# Mutating a minibinder against a methyltransferase DNA-binding domain

The target was the methylated-DNA-[protein]-cysteine S-methyltransferase DNA binding domain-containing protein from Micrococcaceae.

Target sequence: MNEAGVQEPIEYGQAVHQLARLIPAGAVLSYGDVAELLGSGGPRQVGKAMALAPGGTPWWRVLRANGSIADPLMPVALEHWNEEKLALPEKKVDMNKFRWNPTPAAWDEIDILRSSLGNPKMSEMDDEL

Starting binder: NRNLSPRERRRRIIRAYRGMARIGARNGALKAEQVKALAIFALADRFGLSEDEIKAIIDEWEAEQ

This is the structural model for those sequences.
């Protein structure tokens, strides 16, 4: 149940999308990094959420752990990475160099997302479509 | 997942894929082939198969349509 004055819990995918929108240009996270920052789920649940992303979601900033992205996404991702001045040896982002380290202000926003999830259970994250 | 027959597992994979493809197409952030690539990533984990195995199942189903 909601706390008084607090919005209804959001779905895991919504939290993933909102977290992705917090990543600044020139920074990236892996799918696993996103799950770690949200405090729940794993890379596969984040990947599902990114497949369902609404327009405006910077999906090119959420990558595989090695800095790569699936081939069908690569042409558009490269345009964004070039615009954002990310290093691109061999069509990958250097995750050690460009991984987002949230500021304290960004952590405040992340904590709001965690709170809005209502401490979800794995079954809620794996709901059938 | 559970101790599913290969036929039932295939059916569930296709059902889940169709749902993701429909929602992904509606939302418009990614092209159909891009949605498919991310769906394959997620379904491989969900059903305990490799991405190549999931892709093969989806490709076979699409060819039958």
């Amino acid at each position: 149940m909601n706390e008084a004055g607090v919005q209804e819990p959001i779905e895991y995918g919504q939290a993933v999308h909102q977290l992705a929108r917090l990543i600044p240009a020139g920074a990236v996270l892996s799918y696993g990094d996103v799950a770690e920052l949200l405090g729940s789920g794993g890379p596969r649940q984040v990947g599902k959420a990114m497949a369902l992303a609404p327009g405006g979601t910077p999906w090119w900033r959420v990558l595989r752990a090695n800095g790569s992205i699936a081939d069908p996404l690569m042409p558009v991702a490269l345009e964004h990475w070039n615009e954002e001045k990310l290093a691109l040896p061999e069509k990958k982002v250097d995750m050690n160099k460009f991984r987002w380290n949230p500021t304290p202000a960004a952590w405040d926003e992340i904590d709001i997302l965690r709170s809005s999830l209502g401490n979800p259970k794995m079954s809620e994250m794996d709901d059938e479509l | 997942n559970r101790n599913l027959s290969p036929r039932e597992r295939r059916r569930r994979i296709i059902r889940a894929y169709r749902g993701m493809a429909r929602i992904g197409a509606r939302n418009g952030a990614l092209k159909a082939e891009q949605v498919k690539a991310l769906a394959i990533f997620a379904l491989a984990d969900r059903f305990g198969l490799s991405e190549d195995e999931i892709k093969a199942i989806i490709d076979e189903w699409e060819a039958e349509q």

All structures here were computed, so every effect on binding is a prediction rather than a measurement.

## The central loop and its flanking helices

The first variant combined L30I, in the binder's central loop, with F41D, in helix 2. L30 had rested on target W59, and F41 on target Y31, P43 and G47. Together the mutations sharply lowered predicted affinity, and the starting design remained the baseline. No reliable pose emerged. Burying a charge in place of a ring was plausibly costly, though the two effects were not separated.

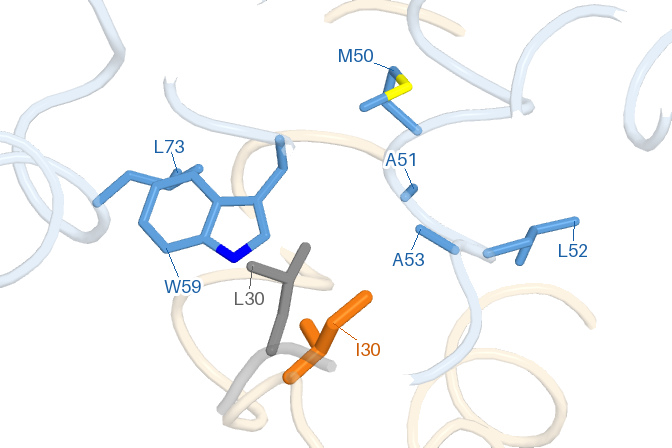
L30I overlaid on the earlier pose near target M50, W59 and L73, with the old side chain gray, the new one orange and target residues blue. Only one of the repeated predictions is pictured each time, with dashes for its possible hydrogen bonds; only those that persist from model to model count as bonds in the text.

M20Y and N27F changed helix 1, where M20 had touched target K48 and L52, and N27 had hydrogen-bonded to the L52 backbone. Swapping them in left a weaker predicted binder, with uncertain placement. Phenylalanine could not make that hydrogen bond, and either ring may have been too bulky.

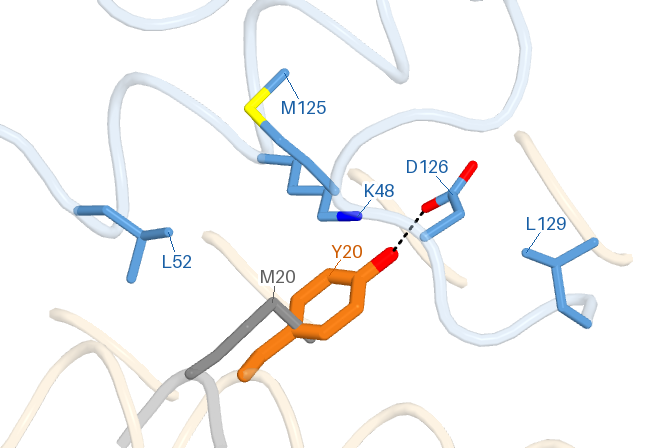
M20Y beside target K48, L52, M125, D126 and L129.

Also in helix 1, A16L replaced an alanine that grazed target L129, and I23E an isoleucine lying against target L52. The model said the pair strengthened the interface, and it became the baseline. L16 reached target M125, E23 stayed on L52, and binder R46 gained a hydrogen bond to the M125 backbone, while binder M20 and A29 lost their packing on target L52 and A53, respectively. Leucine's longer reach or glutamate's tolerance of water may have helped, but neither was tested alone.

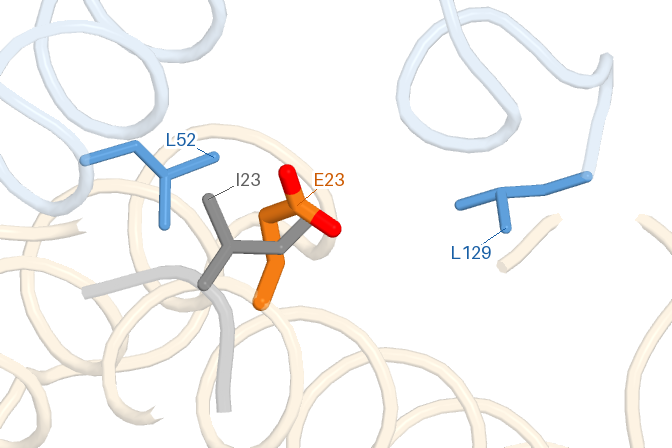
I23E beside target L52 and L129.

N1M altered the binder's N-terminus, which had no lasting target contact, while R12A removed a helix 1 arginine that brushed target E128 and L129. These mutations lowered predicted affinity. Neither new residue engaged the target, and binder L16 and R46 both let go of target M125. The arginine's charge may have helped hold the target's acidic tail nearby.

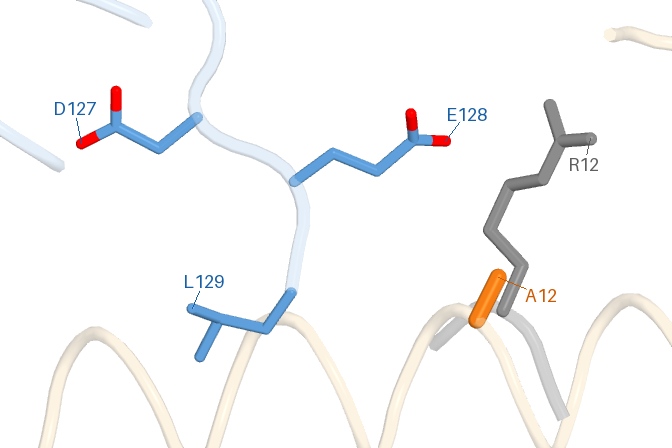
R12A beside target D127, E128 and L129.

## Around target Y31, R44, L52 and R64

F47L changed a helix 2 residue with no persistent target contact. Swapping it in left a much weaker predicted binder that could not be placed reliably. Interface contacts did not explain this; the ring may have supported the binder's own fold.

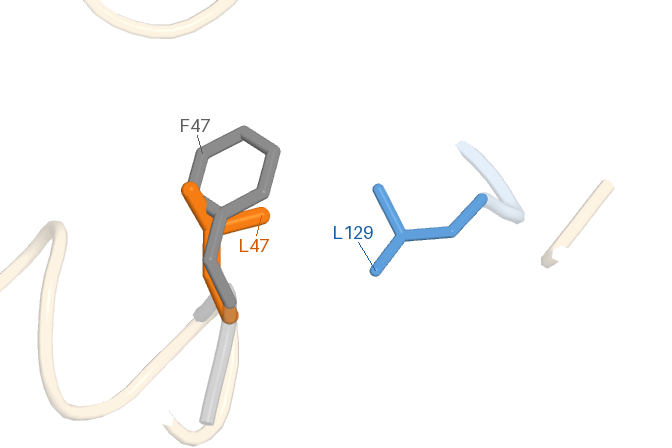
F47L overlaid on the earlier pose, near target L129.

E51D shortened the helix 3 glutamate that formed a salt bridge with target R64. The model said this greatly weakened the interface, and it gave no dependable pose. Aspartate kept the charge but was one methylene shorter, which suggested that reach mattered.

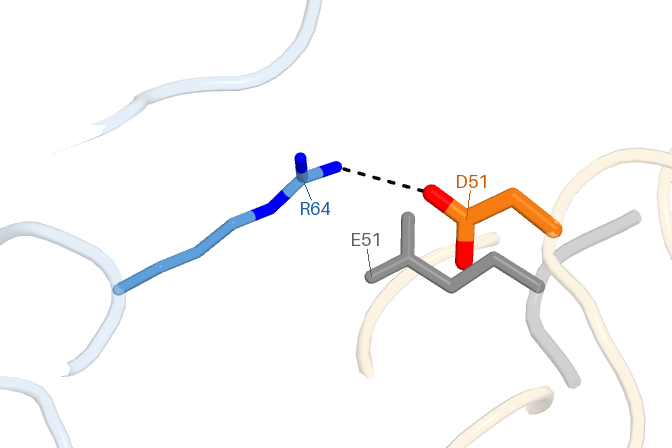
E51D beside target R64.

N3F changed an N-terminal loop residue with no steady partner on the target, and F41M replaced the ring lying on target Y31, P43 and G47. The combination cut predicted affinity steeply and left the pose unresolved. Flexible methionine may have been a poor substitute for a flat ring, although N3F could have contributed.

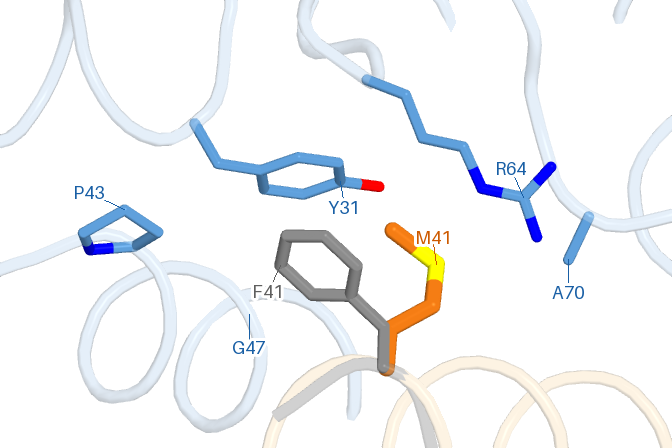
F41M overlaid on the earlier pose, near target Y31, P43 and G47.

E23Y put an aromatic ring where the helix 1 glutamate met target L52. The swap left a far weaker predicted binder with no convincing pose. Both isoleucine and glutamate had fitted here, so tyrosine may have been too large.

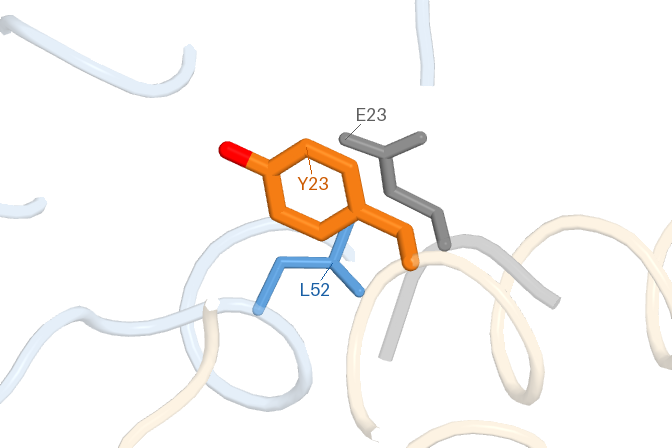
E23Y beside target L52.

D45G removed a helix 2 side chain that both packed against target R44 and formed a salt bridge with it. According to the model, this strengthened the interface, and the mutation joined the baseline. G45 only skimmed R44, and binder L16 and R46 lost their contacts with target M125. These losses did not explain the gain. Perhaps the salt bridge had not repaid the cost of stripping water from its charges, or glycine let the helix settle more comfortably.

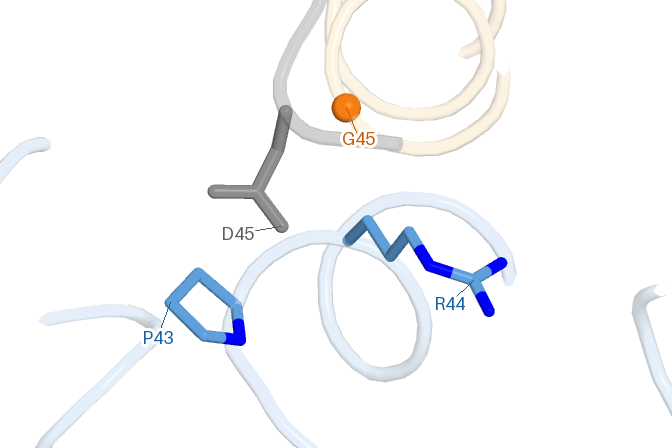
D45G beside target P43 and R44.

E23Q neutralized the glutamate on target L52, while F41M again replaced the ring on target Y31, P43 and G47. The pair lowered predicted affinity greatly. Q23 still touched L52 and binder A29 gained packing on target A53, but M41 kept only Y31. The loss of P43 and G47 pointed toward methionine as the problem, without excluding a role for the charge at position 23.

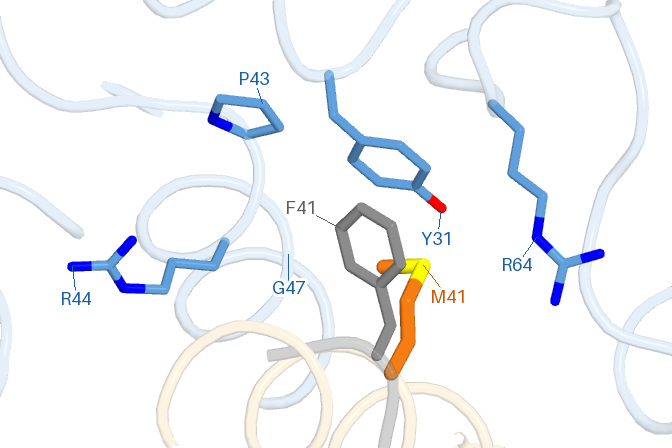
F41M beside target Y31, P43, R44, G47 and R64.

E51M exchanged the binder's salt-bridge partner for target R64 for an uncharged chain of similar length. Swapping it in left a much weaker predicted binder with no trustworthy placement. Taken with E51D, this suggested that the position needed both charge and length.

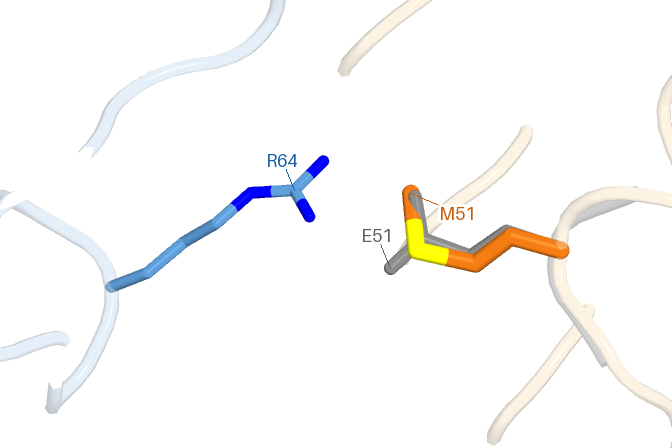
E51M overlaid on the earlier pose, near target R64.

G24A added a methyl group in helix 1, where glycine had lightly touched target A51 and L52. The model indicated a stronger interface, and the mutation was carried into the baseline. A24 touched the same residues just as lightly, so contacts offered no explanation. Alanine favors helices more than glycine does and may have steadied the bound shape.

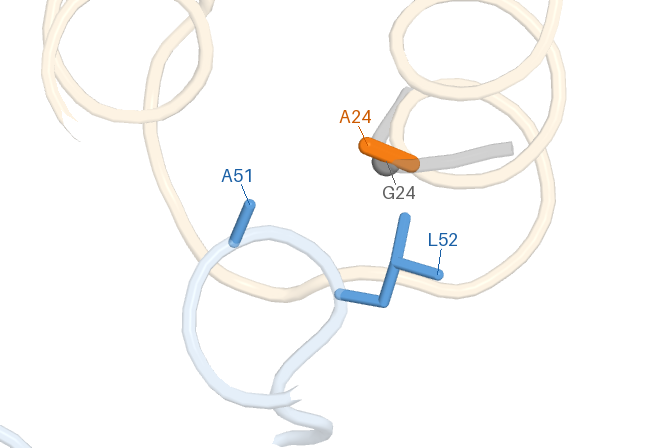
G24A beside target A51 and L52.

F41Y added a hydroxyl to the ring on target Y31, P43 and G47, and E51Q neutralized the partner of target R64. Together they sharply reduced predicted affinity. Y41 kept P43 and G47 but lost Y31, Q51 made no lasting contact, and binder A29 came off target P54. Losing the salt bridge was a likely cause, in keeping with the other mutations at position 51, though tyrosine may have added to the cost.

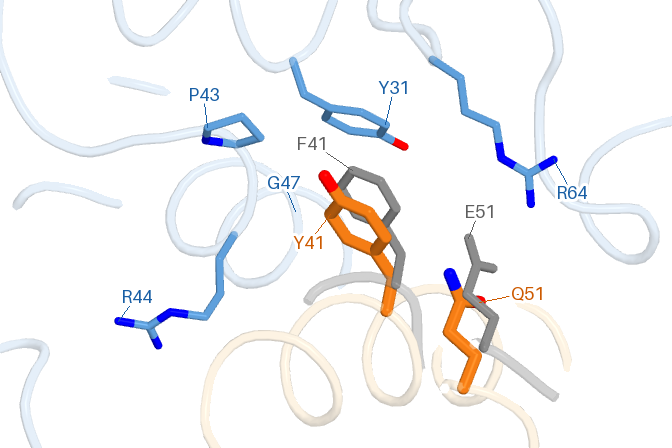
F41Y and E51Q beside target Y31, P43, G47 and R64.

F41Y was then paired with A37F, which enlarged a helix 2 alanine resting on target P72. These swaps left a far weaker predicted binder. Yet Y41 retained the phenylalanine's partners, and F37 touched target A70 as well as P72. The contacts did not account for the drop; crowding at position 37 or a buried hydroxyl at 41 might have.

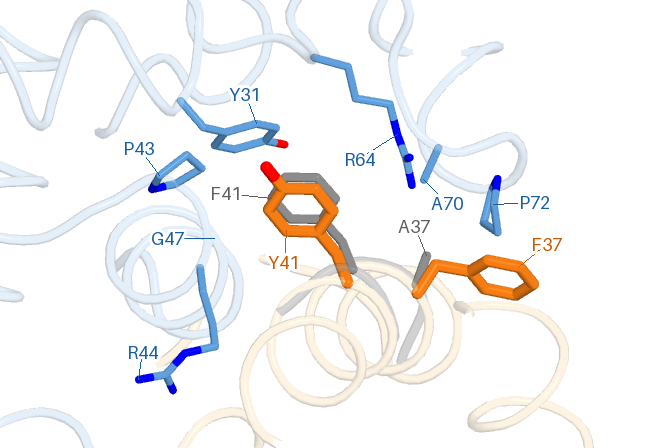
F41Y and A37F beside target Y31, P43, G47, A70 and P72.

## The loop, the P72 and L73 patch, and the periphery

G28K placed a long, charged side chain in the central loop, where glycine had grazed target L52 and A53. The model said it greatly weakened the interface. K28 found no steady partner, binder A29 lost its backbone hydrogen bond with target A53, and binder L30 left target L73. Glycine permits backbone angles that other residues resist, so the loop probably needed it to keep its shape.

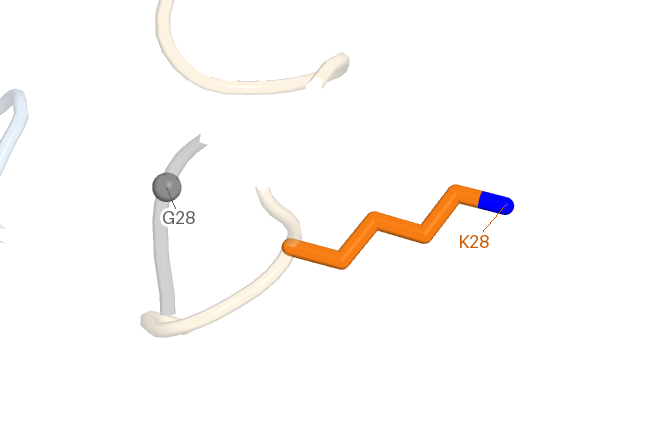
G28K with the old binder overlaid on the new pose and no target residue close enough to draw.

R15Y replaced a helix 1 arginine lying on target L129, and Q34W a helix 2 glutamine lying on target P72 and L73. The pair lowered predicted affinity steeply, and no reliable pose was found. Tryptophan may have overfilled its site, although the arginine's lost charge near the acidic tail could also have mattered.

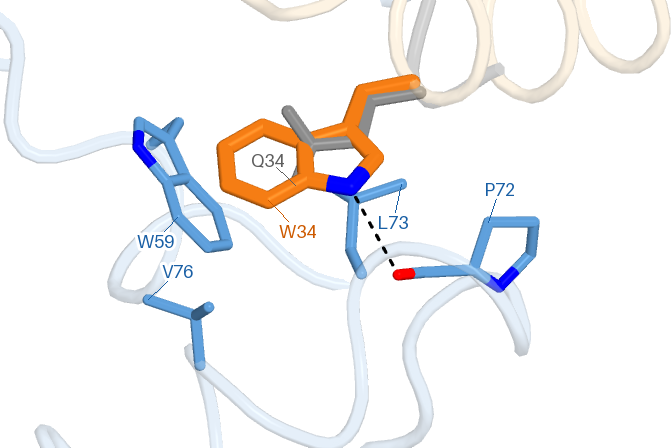
Q34W beside target W59, P72, L73 and V76.

K55R changed a helix 3 lysine that had no lasting target contact. Swapping it in left a binder predicted to be about equally good, and the baseline kept its lysine. Arginine did not engage the target either, and it preserved the charge, which probably explained the similar result.

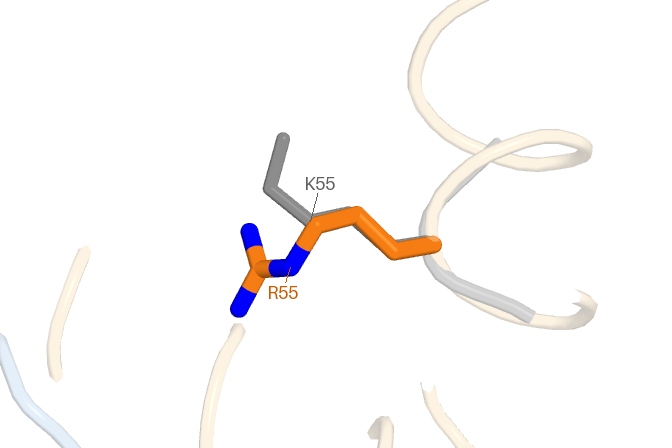
K55R, with no target residue close enough to draw.

Q34T shortened the glutamine on target P72 and L73. The model reported a much weaker interface and could not place the binder with confidence. Short, branched threonine may have failed to reach the patch or unsettled helix 2.

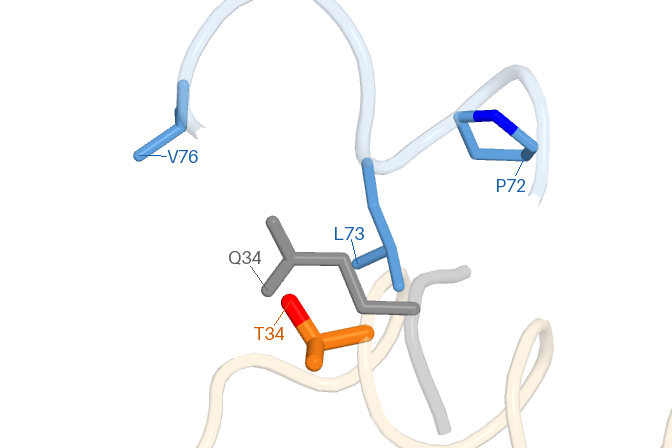
Q34T beside target P72, L73 and V76.

A37R put a large, positive side chain where alanine had met target P72. It lowered predicted affinity sharply and gave no dependable pose. As with A37F, lack of room was a plausible reason, perhaps compounded here by repulsion from target R64.

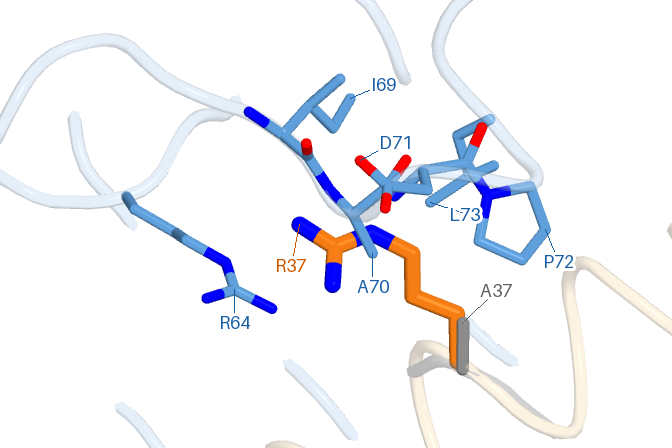
A37R overlaid on the earlier pose, near target R64, A70, D71 and P72.

## The interface as a whole

The best design carried A16L, I23E, G24A and D45G. It was predicted to bind far better than the starting design, and its interface was modeled with confidence.

Final binder: NRNLSPRERRRRIIRLYRGMAREAARNGALKAEQVKALAIFALAGRFGLSEDEIKAIIDEWEAEQ

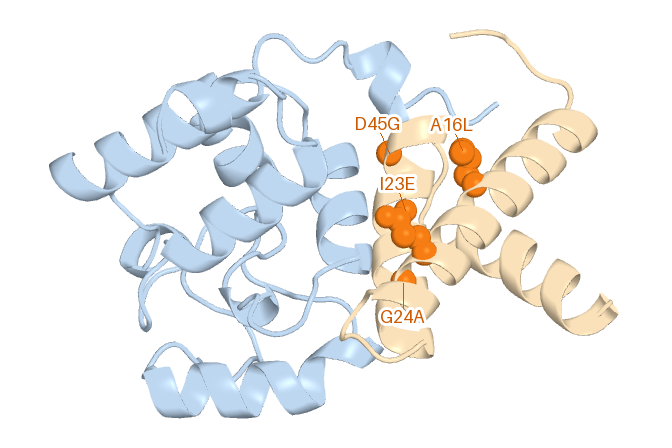
The final complex, with the target pale blue, the binder pale orange and the side chains changed from the start as orange spheres.

Helix 2 carried much of the modeled interface. Binder F41 lay on target Y31, P43 and G47, binder L38 on target M50, A51 and L73, and binder Q34 and A37 on the patch around target P72. In the loop, binder A29 hydrogen-bonded to the backbone of target A53, while binder L30 met target A51, W59 and L73. Helix 1 added R15, M20 and E23 against target L129, K48 and L52, respectively, and helix 3 supplied the salt bridge from E51 to target R64.

The predictions favored a binder with phenylalanine at 41, the full length and charge of glutamate at 51, glutamine at 34 and a small side chain at 37. They also favored residues that may have acted through shape: alanine at 24, glycine at 28 and 45, and phenylalanine at 47. Leucine at 16 and glutamate at 23 were supported only as a pair, and the evidence for F41 likewise came from double mutations. The predictions disfavored variants that put bulky rings at 20, 23, 27, 34 or 37, shortened or neutralized E51, or replaced the loop glycine with lysine. Against this target, they appeared to reward a close fit more than added contacts.